Editing a nanobody against a MarR-type protein

The target is an HTH marR-type domain-containing protein from Bacteroidales: MDGNQSEKVATLCRVRDLYRAIGEFADRFAARFGLTLDEGMLLCTLDRRGGQTSGELAAALGLLPSKTSKVIAAVEGRGLVARCVGQSDHRCMHFHLTQAGREALAAVKEADIGLPPALAAAVGLPGA

The starting nanobody, numbered sequentially rather than by an antibody scheme, is: QVQLVESGGGLVQAGGSLRLSCAASGSISGILSMGWYRQAPGKQRELVAAIIGEGIIIYADSVKGRFTISRDNAKNTVYLQMNSLKPGDTAVYYCNLTLTRGGDSVSYWGQGTQVTVSS

Every structure and every effect on binding described here comes from computation, not from an experiment.

Applied to this binder, the CDR2 edit I52R is predicted to weaken binding. The isoleucine rests against the target's loop residues G34 and L80, whereas arginine only grazes target R32, F33, G34 and A104. A long, charged side chain seems a poor substitute for that nonpolar packing, and the starting design remains the baseline.

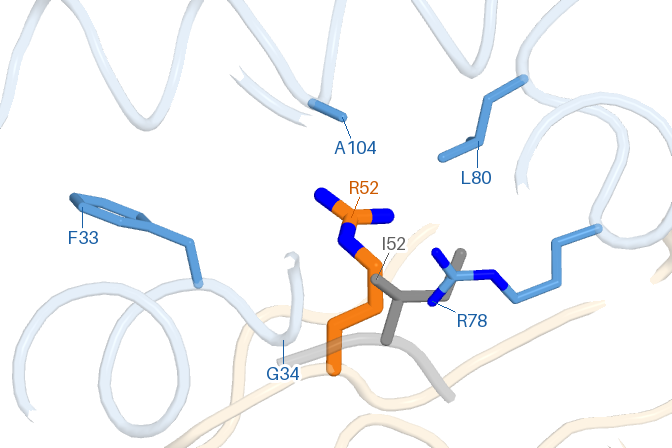
I52R near target F33, G34 and L80, with the old side chain in gray, the new one in orange and target residues in blue. These views use one predicted model apiece and draw its polar contacts as dashes; the text follows the consensus of the predictions, so the two can differ.

The I52N variant's predicted affinity for the target drops sharply. Asparagine makes a hydrogen bond to the backbone of target R32 and leans on F33, but it too gives up the packing against G34 and L80. The new polar contact apparently cannot repay the lost hydrophobic one, so I52 stays.

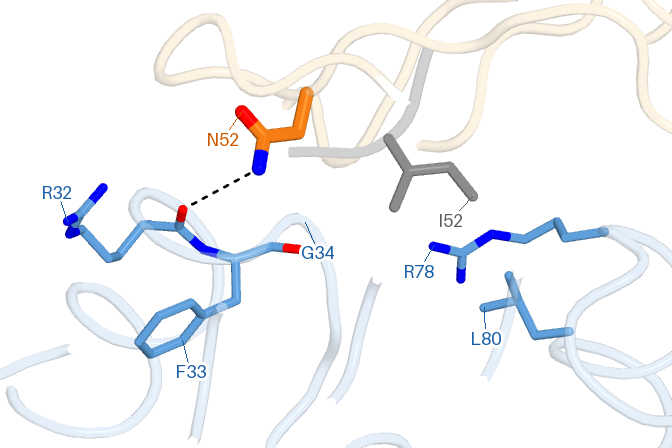
I52N with target R32, F33, G34 and L80.

Modelled binding by the I31V variant surpasses that of the baseline. This CDR1 isoleucine only brushes target A30, and valine has no stable contact, so the benefit is probably indirect. Binder S33 gains a hydrogen bond to target R78, and framework Y37 moves its packing and hydrogen bond from target G77 to R78. The same Y37 shift appears in both weaker variants above, so it cannot explain the gain alone. V31 joins the baseline.

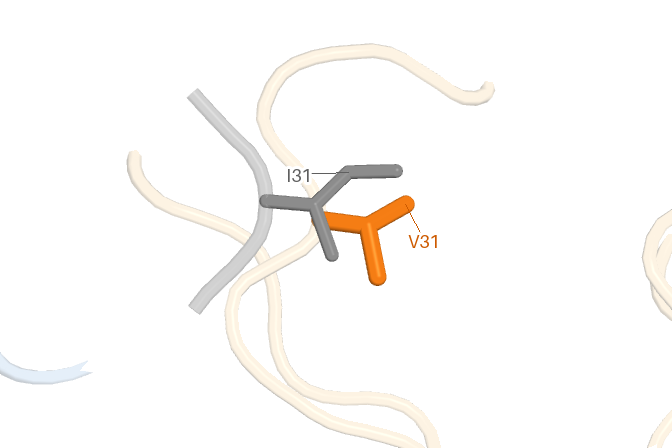
I31V, with no target residue close enough to draw.

I58K is worth a look, because it is predicted to impair binding severely. In CDR2, I58 lies against A100, E103 and A104 on a target helix. Lysine trades that packing for a salt bridge with E103, while binder S33 and Y37 lose their hold on target R78. This alanine-rich patch appears to value nonpolar contact above charge pairing, and I58 is kept.

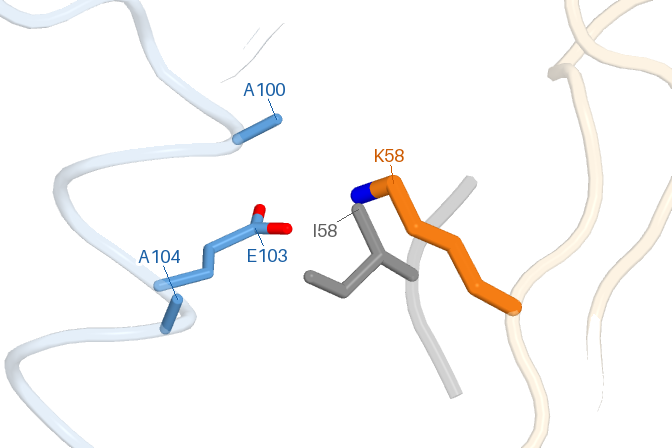
I58K beside target A100, E103 and A104.

Introduced into CDR3, D104Y is a neutral change for computed binding. The aspartate forms salt bridges with target K67 and K70, and tyrosine instead lies against both lysines. Contact with their long hydrocarbon stems may offset the lost charges, or the salt bridges may simply contribute little. The baseline keeps D104.

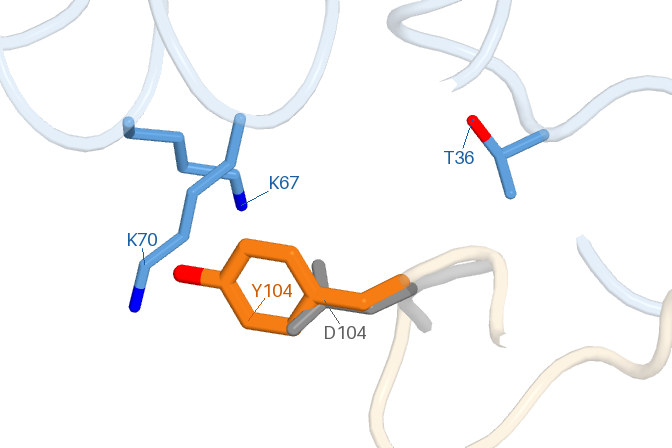
D104Y with target T36, K67 and K70.

After T100Y, the binder is expected to gain affinity over the baseline. This CDR3 threonine hardly reaches target T36. The larger tyrosine spreads across target D27, A30 and T36 and hydrogen-bonds to D27, which plausibly outweighs the loss of a backbone hydrogen bond between binder E54 and target A31. Y100 is carried forward.

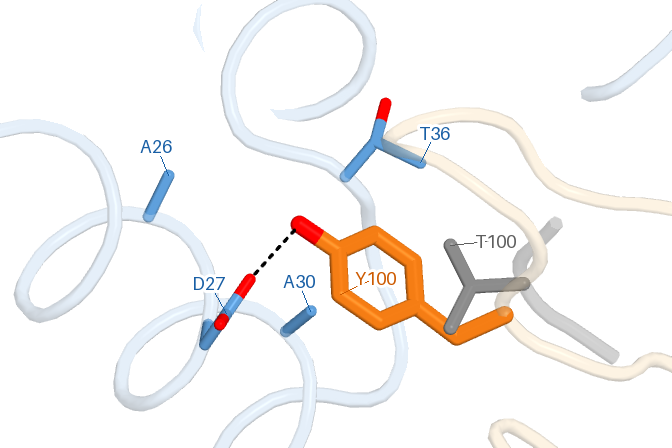
T100Y near target D27, A30 and T36.

Applied to this baseline, I52F is predicted to benefit binding. By now the isoleucine sits against target A104, while phenylalanine reaches the loop residues G34, L35 and L80. Elsewhere, binder E54 picks up contact with target A31, and binder S105 a hydrogen bond to target R78. Set beside arginine and asparagine, the result suggests that this site rewards bulk when it is hydrophobic. F52 enters the baseline.

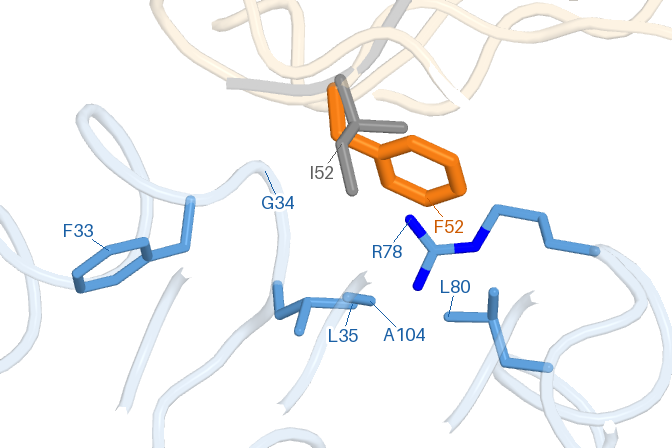
I52F among target G34, L35, L80 and A104.

The Y100T variant's predicted affinity is about unchanged. Restoring threonine removes the tyrosine's packing and its hydrogen bond to target D27, along with the bond from binder S105 to target R78. The contacts don't explain why undoing an earlier gain costs so little, though tyrosine may matter less once F52 is present. The baseline retains Y100.

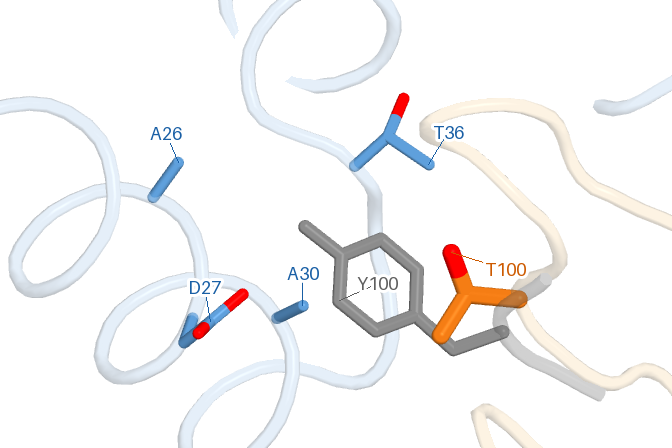
Y100T near target D27, A30 and T36.

Computed binding by the D104L variant resembles that of the baseline. Leucine loses both salt bridges and only skims target T36, K67 and K70. With so little replacing them, the bridges look dispensable, perhaps because water competes for these charges. D104 stays.

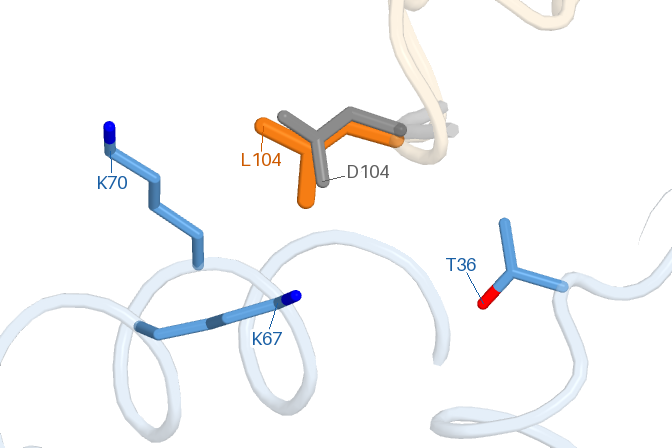
D104L with target T36, K67 and K70.

S105G is worth a look, because it leaves predicted binding about where it is. The CDR3 serine hydrogen-bonds to target E39 and R78, while glycine makes only glancing contact with target T36, E39 and A74. Those bonds seem to bring little net benefit, and the edit is not adopted.

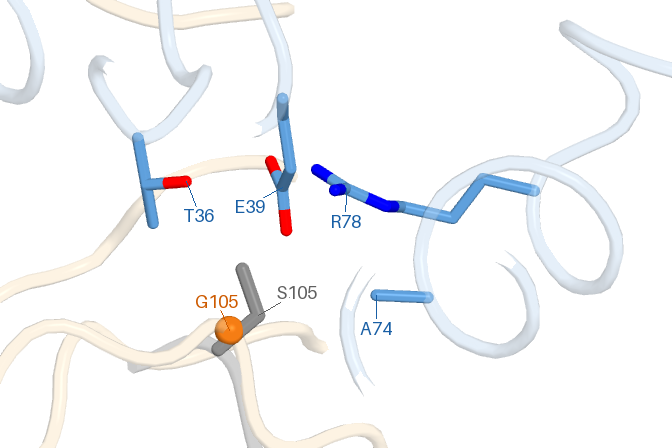
S105G among target T36, E39, A74 and R78.

Introduced into this binder, D104F makes no clear difference to modelled binding. Like tyrosine, phenylalanine rests on target K67 and K70 in place of the salt bridges. A ring appears acceptable here with or without a hydroxyl, but offers no advantage, so the baseline stands.

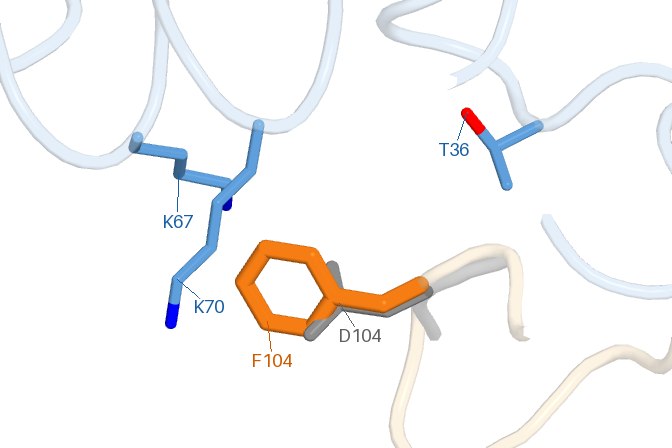
D104F beside target T36, K67 and K70.

After T98S, the binder is expected to roughly match the baseline's affinity. Threonine and serine both sit against target R78 from this CDR3 position, which suggests that threonine's extra methyl group is unnecessary. T98 remains.

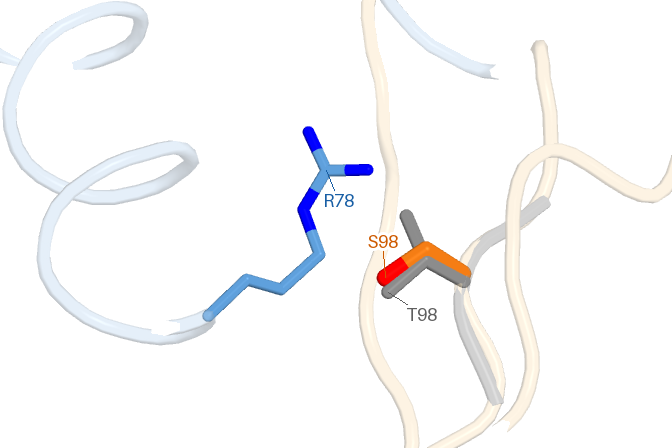
T98S next to target R78.

Applied to the same baseline, D104E is predicted to be neutral. The longer glutamate keeps the salt bridge with target K67 but loses contact with K70. This fits the position's apparent indifference to charge and shape, and the aspartate is retained.

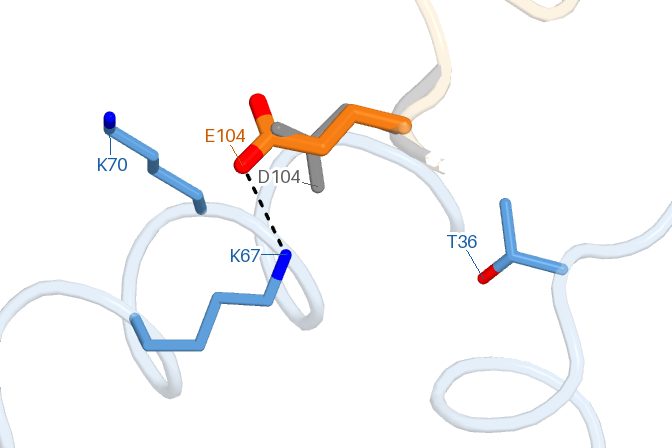
D104E with target T36, K67 and K70.

The E54K variant's computed affinity holds about steady. Despite the charge reversal in CDR2, lysine still lies against target R32 and preserves the backbone-to-backbone hydrogen bond with it, though contact with target A31 goes. A main-chain bond needs no particular side chain, which probably explains the tolerance. E54 stays.

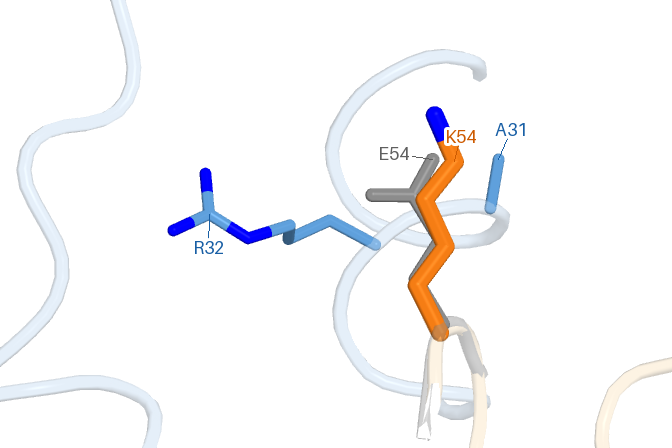
E54K beside target A31 and R32.

Predicted binding by the T98V variant is close to that of the baseline. Valine has nearly threonine's shape and also rests on target R78, so the hydroxyl seems as optional as the methyl. Binder S105 loses its hydrogen bond to R78 at no evident cost, and the baseline is unchanged.

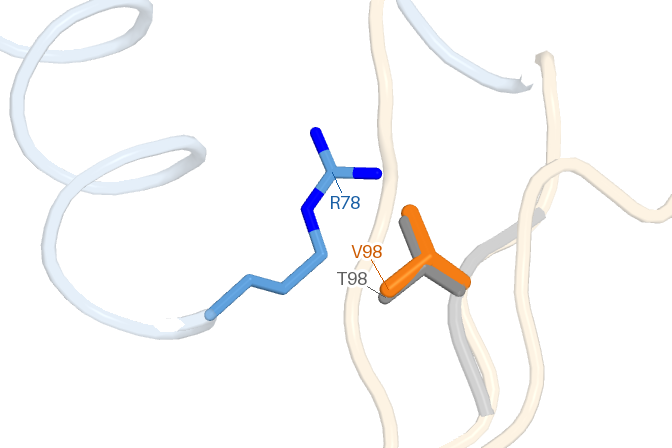
T98V next to target R78.

The best design overall carries I31V, T100Y and I52F. It is predicted to bind far better than the starting nanobody, and its interface is modelled with confidence. Its sequence is: QVQLVESGGGLVQAGGSLRLSCAASGSISGVLSMGWYRQAPGKQRELVAAIFGEGIIIYADSVKGRFTISRDNAKNTVYLQMNSLKPGDTAVYYCNLTLYRGGDSVSYWGQGTQVTVSS

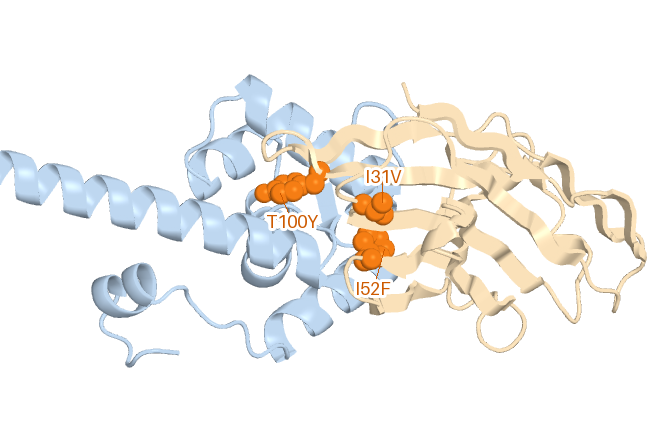
The final complex, with the target in pale blue, the binder in pale orange and the side chains changed by I31V, I52F and T100Y as orange spheres.

Against this target, the predictions most clearly favor hydrophobic side chains in CDR2. Binder position 52 does best with phenylalanine against target G34, L35 and L80, and position 58 prefers isoleucine to lysine against target A100, E103 and A104. In CDR1 they favor the smaller valine at 31, which comes with binder S33 and Y37 both engaging target R78. In CDR3, tyrosine at 100 adds contact with target D27, A30 and T36, although its advantage is no longer evident alongside F52.

Other binder positions look permissive. Position 104 accepts acidic, aliphatic and aromatic side chains, 98 takes any of the small residues tried, 105 can be glycine, and 54 tolerates a reversed charge with its backbone hydrogen bond intact. What the predictions warn against is trading the nonpolar packing at 52 or 58 for a polar or charged side chain, even one that makes a new hydrogen bond or salt bridge.